# Designing a minibinder for a Neisseria TNase-like protein

The target is a TNase-like domain-containing protein from Neisseria, and the sequence used here may represent a single domain.

Target sequence: MLTVSVLAGLFFRHPLAVSSRPFACRVIGISDGDTFACLKEGEDKTFVRLFGIDAPERRQPYGKKAKQYLSGQIHGKTVSVVSHGQDRYGRTLGTVFLGRTNINLKMVRSGYAWVYREYTDDAELIGAEEAAKSVKAGLWADPHPINPADYRKQF

The binding site spans strands and neighboring loops, mixing nonpolar surface with charged side chains. A helical minibinder of 72 residues is modelled against it.

Starting binder sequence: MRRRRRSEEEFFDAVFDFLEELERNPEAYELFRRLYGVRPPNVMQFLYRLARQMSDEEMQRMFEELLRRARQ

Computed backbone of the complex, before any changes:
Amino acid sequence: MLTVSVLAGLFFRHPLAVSSRPFACRVIGISDGDTFACLKEGEDKTFVRLFGIDAPERRQPYGKKAKQYLSGQIHGKTVSVVSHGQDRYGRTLGTVFLGRTNINLKMVRSGYAWVYREYTDDAELIGAEEAAKSVKAGLWADPHPINPADYRKQF
Amino acid sequence: MRRRRRSEEEFFDAVFDFLEELERNPEAYELFRRLYGVRPPNVMQFLYRLARQMSDEEMQRMFEELLRRARQ
Repeated sequence: MLTVSVLAGLFFRHPLAVSSRPFACRVIGISDGDTFACLKEGEDKTFVRLFGIDAPERRQPYGKKAKQYLSGQIHGKTVSVVSHGQDRYGRTLGTVFLGRTNINLKMVRSGYAWVYREYTDDAELIGAEEAAKSVKAGLWADPHPINPADYRKQF
Repeated sequence: MRRRRRSEEEFFDAVFDFLEELERNPEAYELFRRLYGVRPPNVMQFLYRLARQMSDEEMQRMFEELLRRARQ
């Protein structure tokens, strides 16, 4: 009874949830923990901002470590980018995959980025942030971490 | 004479540093777009071209002038 209704609802919603095709892109430069440059097929330079997360700024505490962590994960490799559109500076807002690994999620789970709650209510990202805090991963080892949004306002 | 060539990392650092300054100063960003005729989808490519043509010092001076003019 209840199971039949759930299956029907999931079936109809599944086809409508697909929003964009991913594109492959070879990573050629890392800005910080949430921004990088890559080359698409045909050698178009593309600038990607990791959607839904906010890494420490380049000059903020843990900013260099977040950049180094992202670089270690993806620099020189070909990633798959699911586009959410572009921001006002022409960066592709993306959920980024290396193979089956969600890099946006990994940055949060490892303690190198915050969830950007103004832009997402993704339960998996939120859960990853809570898990990182609970074990004091990465930036959460700092007893007084500063949200990058607040850091931008002060500095 | 020509100045020292940037490494690939230094090029991306210059581009991203300039972008950060524009993000922090919306009035300078709006003036930048008007002065150089740059539409939002093309901002990053334009910054990349600037970084190939200008030193760090030149880009810093450019930003300071943008900010000064944006404030009147």

All structures and binding effects described here are computed predictions, not experimental measurements. Each variant is made from, and compared with, the best design so far, called the incumbent.

## Helix 1 and the strand surface

The binder's first helix lies across target I28, A37 and F47, with target K45, R58 and K67 nearby. The first variant changes F to L at position 12 and D to I at position 17, and it is a far better predicted binder.

Binder L12 keeps the contacts with target I28, A37 and F47 but gives up G29. Binder I17 only grazes target R58, where the aspartate formed a salt bridge. Elsewhere, binder E8 gains a bridge to target K45, and binder D13 loses one to target K67. Leucine may fit the nonpolar patch better, although this variant alone cannot separate the changes. Both are carried forward.

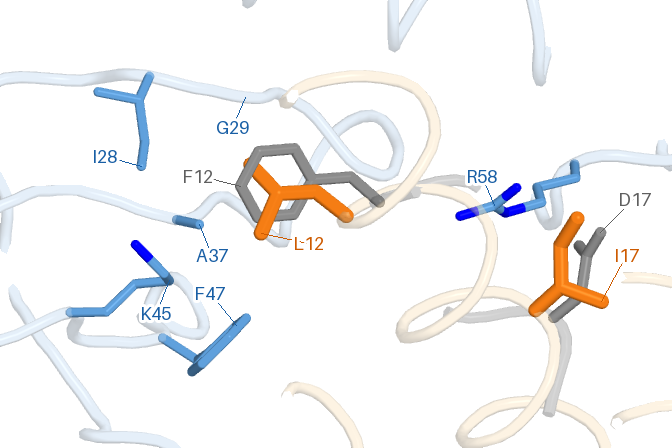
F to L at position 12 and D to I at position 17 near target I28, A37, F47 and R58, with old side chains gray, new ones orange and target residues blue. Here and below, any dashes link polar atoms that lie close in one sampled model; the text follows the consensus of the predictions, so the two can differ.

Changing D to E at position 13 is predicted to boost binding. The aspartate makes only glancing contact with target R58 and K67, whereas glutamate forms salt bridges with both. Its extra methylene probably brings the same charge within reach. Although binder F16 loses contact with target T35, this variant becomes the incumbent.

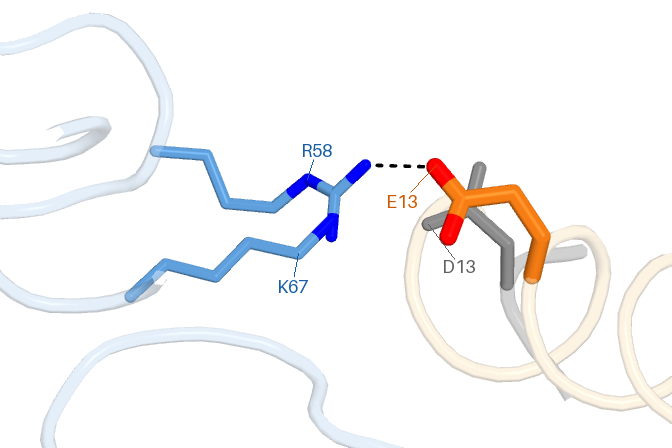
D to E at position 13, with target R58 and K67.

The next variant combines E to Q at position 9, F to W at position 16 and M to L at position 44. Computed binding goes down sharply. In the incumbent, binder E9 is peripheral, but F16 rests against target G29, I30, S31, F36 and F47, and binder M44 against target F47, Y89 and R91. The variant cannot be placed reliably on the target. Reshaping these packed side chains may spoil the fit, but no single change can be blamed, and none is kept.

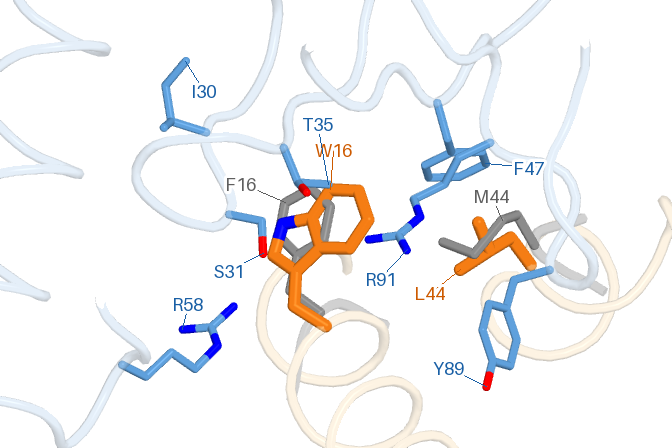
F to W at position 16 and M to L at position 44, with target I30, S31, F47, Y89 and R91.

With V to A at position 15, the predicted effect is negative. Valine touches target F47, while alanine has no lasting contact. Binder M44 also loses its packing against target Y89 and R91, and binder R24 its hydrogen bond to the target F155 backbone. Valine thus appears to help seat the wider interface, and it stays.

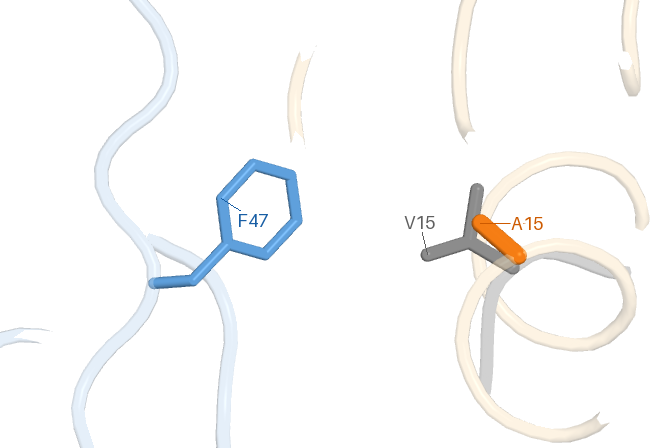
V to A at position 15, beside target F47.

Changing E to K at position 8 gives a much poorer predicted binder. The salt bridge to target K45 disappears, and the new lysine merely brushes target I28 and L39. Replacing an attractive charge pair with like charges is the likely cost. The incumbent keeps E8.

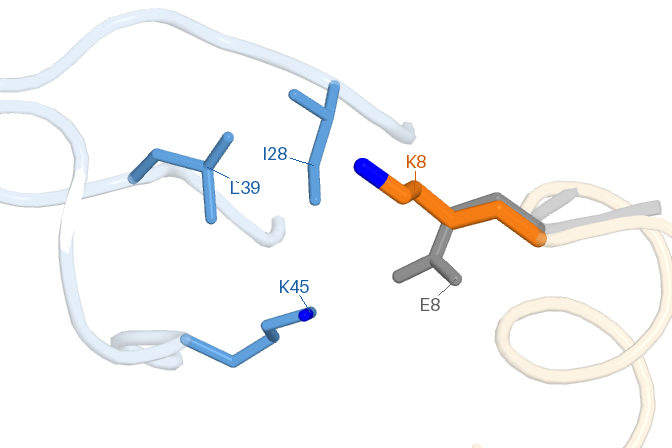
E to K at position 8, with target I28, L39 and K45.

## The region around target Y89 and the charged rim

A variant with V to W at position 15, Y to I at position 29 and M to W at position 44 is predicted to diminish binding greatly. In the incumbent, V15 and M44 both touch target F47, while binder Y29 lies against target Y89 and hydrogen bonds to the R88 backbone. No dependable bound arrangement emerges for the variant. The tryptophans may crowd the interface, and isoleucine lacks tyrosine's hydroxyl, but their separate effects are unknown. All three changes are discarded.

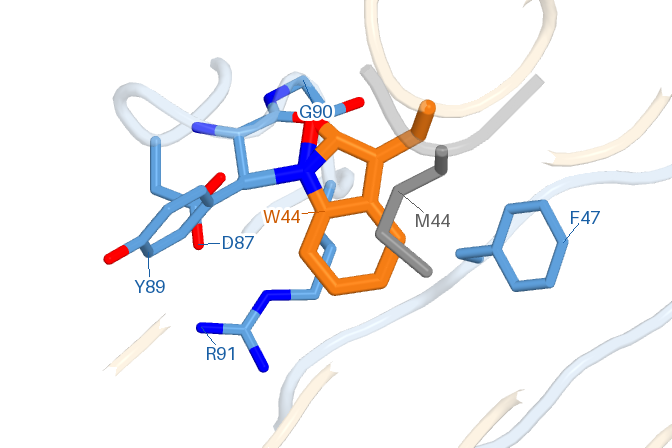
M to W at position 44, with target F47, Y89, G90 and R91.

Combining E to K at position 9, E to D at position 13 and E to K at position 23 has a strongly negative predicted effect. The incumbent's E13 pairs with target R58 and K67, and its E23 with target R91, while its E9 skims target I28 and H75. The variant's placement is too uncertain to assign contacts. Shortening one acid and reversing two others plausibly suits this basic surface poorly, and the incumbent stands.

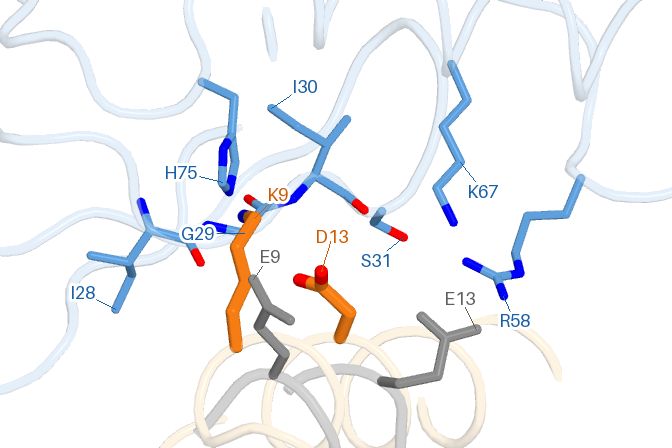
E to K at position 9 and E to D at position 13, overlaid on the earlier design's pose near target I28, R58, K67 and H75.

Changing L to Y at position 22 leaves computed binding about the same. Either side chain only just reaches target Y89, suggesting that the ring has little to engage. Binder F16 gains contact with target A37 without evident benefit, and leucine is retained.

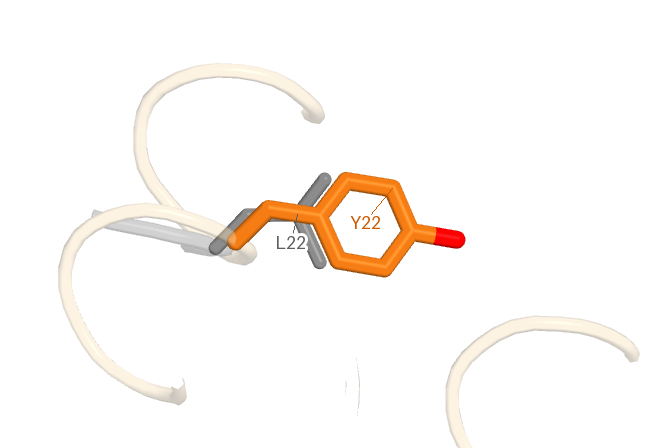
L to Y at position 22, with no target residue close enough to draw.

The reversal of I to D at position 17 is essentially neutral for predicted binding. Aspartate restores the salt bridge to target R58, while binder R24 comes near the like charge of target R59. This tolerance suggests that leucine at position 12 supplied the first variant's gain, although the background now differs. The incumbent keeps I17.

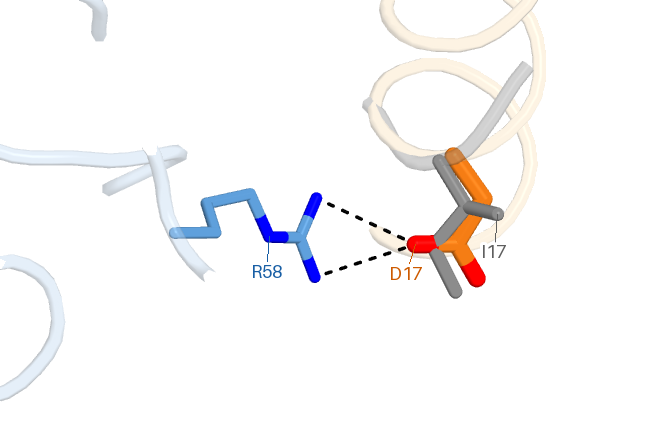
I to D at position 17, beside target R58.

With R to G at position 24, predicted binding hardly moves. The hydrogen bond to the target F155 backbone is lost, and binder M44 gains a backbone hydrogen bond with target Y89. The lost bond may be dispensable or offset by the new one. Glycine is not adopted.

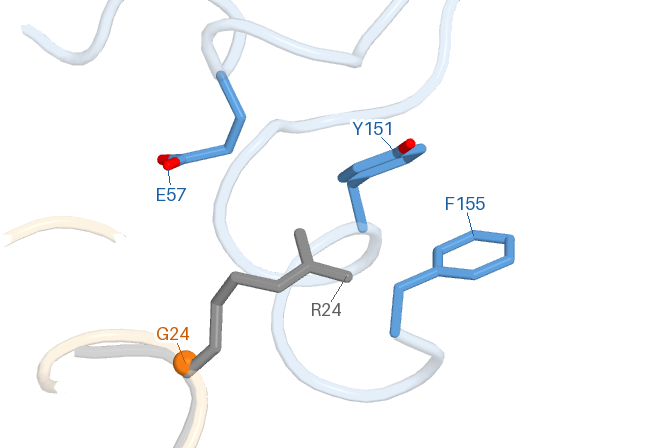
R to G at position 24, with target E57, Y151 and F155.

Another variant changes F to I at position 11, E to Q at position 21 and E to R at position 23. Computed binding goes up. Positions 11 and 21 have no persistent target contact before or after. At position 23, arginine preserves packing against target Y89 and trades the salt bridge with target R91 for one with E57, despite lying near the positive target residues R91 and R152. This new pairing is the most visible explanation, but the other changes may contribute indirectly. All three enter the incumbent.

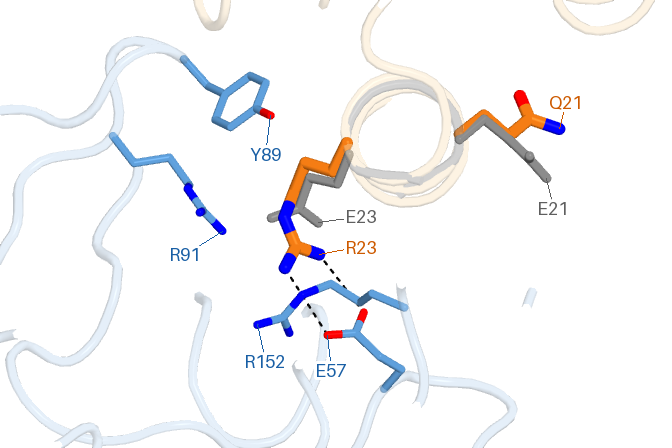
E to R at position 23 and E to Q at position 21, with target E57, Y89, R91 and R152.

## Helix 3 and the neighboring loops

Made alone, M to W at position 44 yields a far poorer predicted binder. Methionine lies among target F47, Y89, G90 and R91. Tryptophan keeps F47 but otherwise turns to target K45 and T46. A slim, flexible chain apparently fits where a rigid indole cannot, which may also help explain the earlier variant containing this change. Methionine stays.

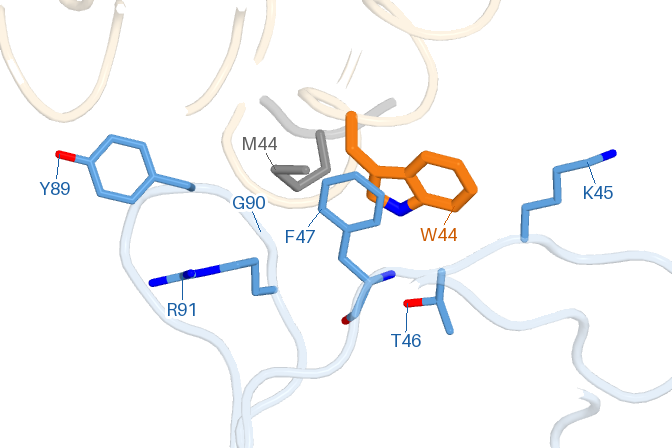
M to W at position 44, with target K45, T46, F47, Y89, G90 and R91.

Changing P to Q at position 41 makes little difference to predicted binding. Both residues sit at the fringe of target Q86 and G90. Binder E20 loses its salt bridge with target R58 at no apparent cost, and the incumbent is unchanged.

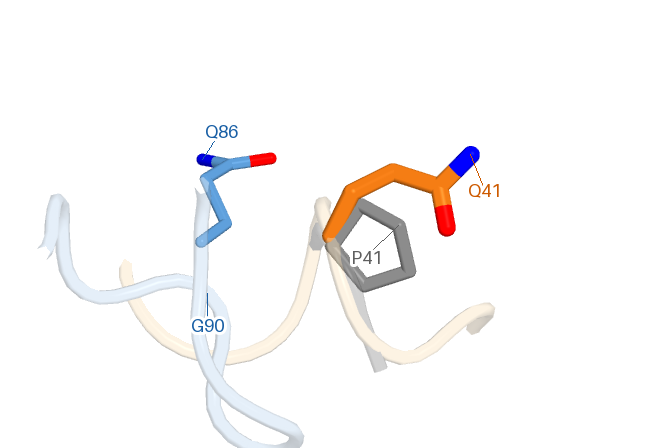
P to Q at position 41, near target Q86 and G90.

## The contact face of helix 1

For R to G at position 23, the predicted effect is large and negative. Glycine loses the salt bridge to target E57 and most of the contact with Y89, while binder M44 loses contact with target G90. This supports a direct role for the arginine, though glycine may also destabilize the helix. Binder R23 is retained.

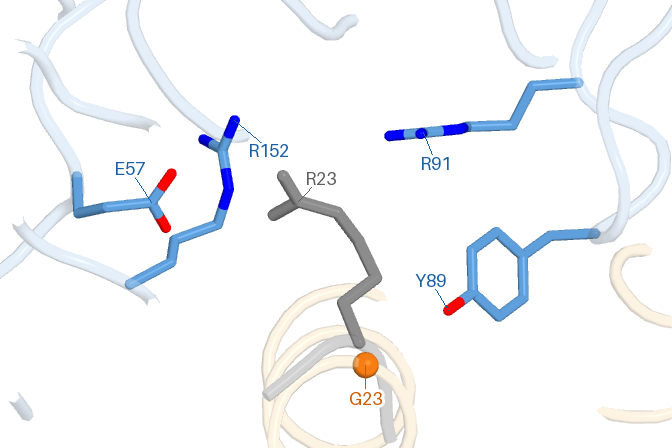
R to G at position 23, with target E57, Y89, R91 and R152.

Together, E to D at position 8 and F to Y at position 16 are predicted to diminish binding severely. The shorter acid no longer bridges to target K45. Tyrosine leaves target G29, I30, F36 and F47 to lie against S31, D32 and R58, hydrogen bonding to D32. Binder E20 and R23 also lose their salt bridges. The hydroxyl may draw the ring toward polar partners, but either change could be costly, and neither is kept.

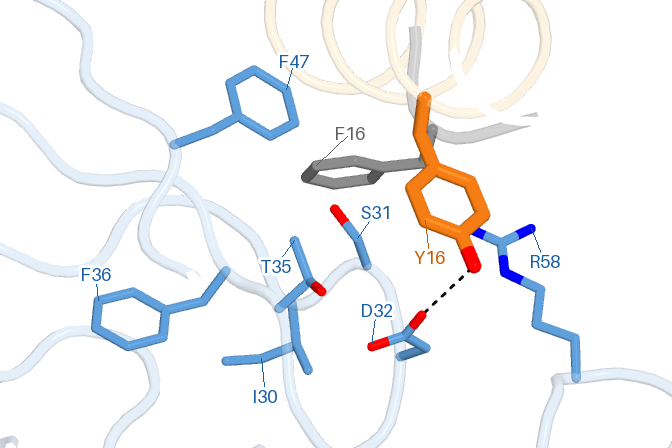
F to Y at position 16, with target I30, S31, D32, F36, F47 and R58.

With L to K at position 12 and Y to W at position 29, computed binding goes down steeply. The incumbent's L12 covers target I28, A37 and F47, and its Y29 engages target R88 and Y89. The variant has no trustworthy bound position. Charge on a nonpolar patch and a bulkier ring against the loop are both plausible causes. The incumbent remains.

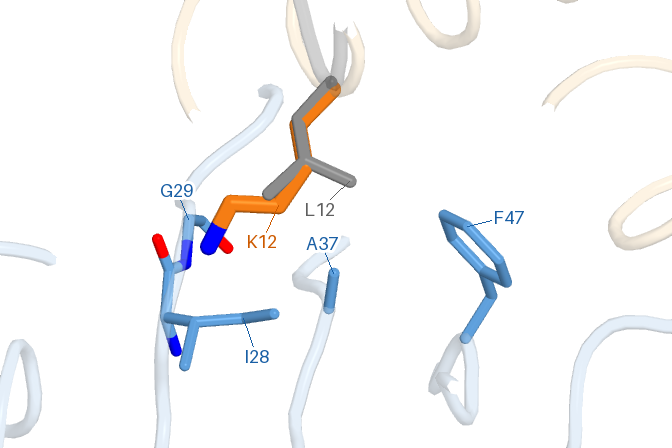
L to K at position 12, overlaid on the earlier design's pose near target I28, G29, A37 and F47.

Pairing L to F at position 12 with E to A at position 20 produces a much poorer predicted binder. Phenylalanine keeps leucine's partners and adds target K45, while binder F16 loses target G29. Alanine gives up both packing and a salt bridge with target R58. Since that bridge was lost harmlessly in the position 41 variant, lost packing or the bulk at position 12 may matter more. Neither change is adopted.

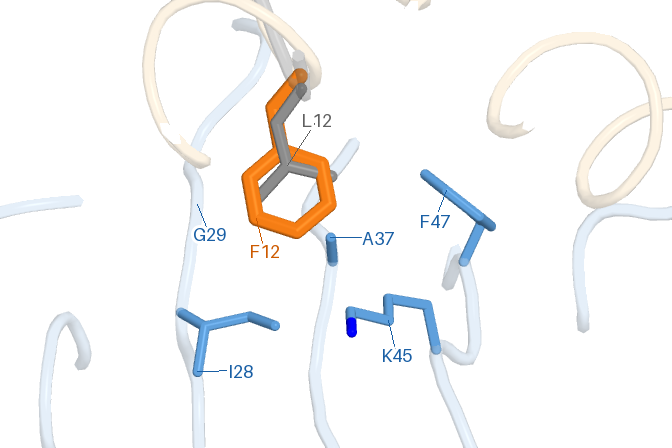
L to F at position 12, with target I28, G29, A37, K45 and F47.

## The whole interface

The best design carries I11, L12, E13, I17, Q21 and R23 in place of the starting residues. It is a far better predicted binder than the start, and its interface is modelled with confidence.

Final binder sequence: MRRRRRSEEEILEAVFIFLEQLRRNPEAYELFRRLYGVRPPNVMQFLYRLARQMSDEEMQRMFEELLRRARQ

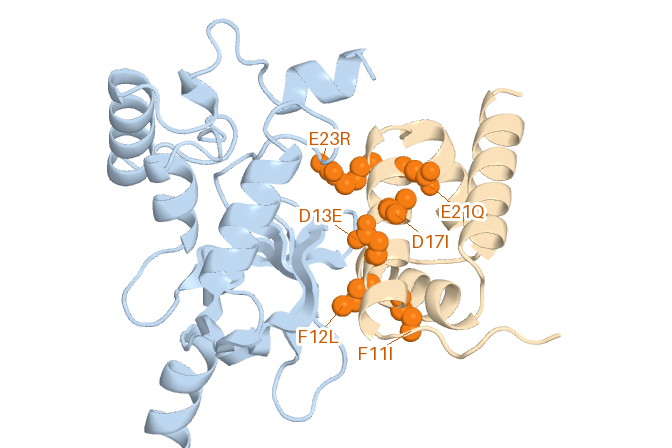
The final complex, with the target pale blue, the binder pale orange and side chains that differ from the start as orange spheres.

The predictions favor a closely fitted nonpolar center, with binder L12, V15, F16 and flexible M44 gathered around target F47. Binder L19, Y29, P40 and V43 extend the interface over target R88 to R91, though none is tested alone. Around this center, long charged side chains are favored: glutamate at position 8 for target K45, glutamate at 13 for target R58 and K67, and arginine at 23 for target E57 and Y89. Binder E20 may also help, while positions 17, 22, 24 and 41 tolerate the replacements tried.

The predictions argue against lysine at binder position 8, alanine at 15, glycine at 23 and tryptophan at 44. Less directly, combined changes warn against added bulk or polarity at positions 12 and 16.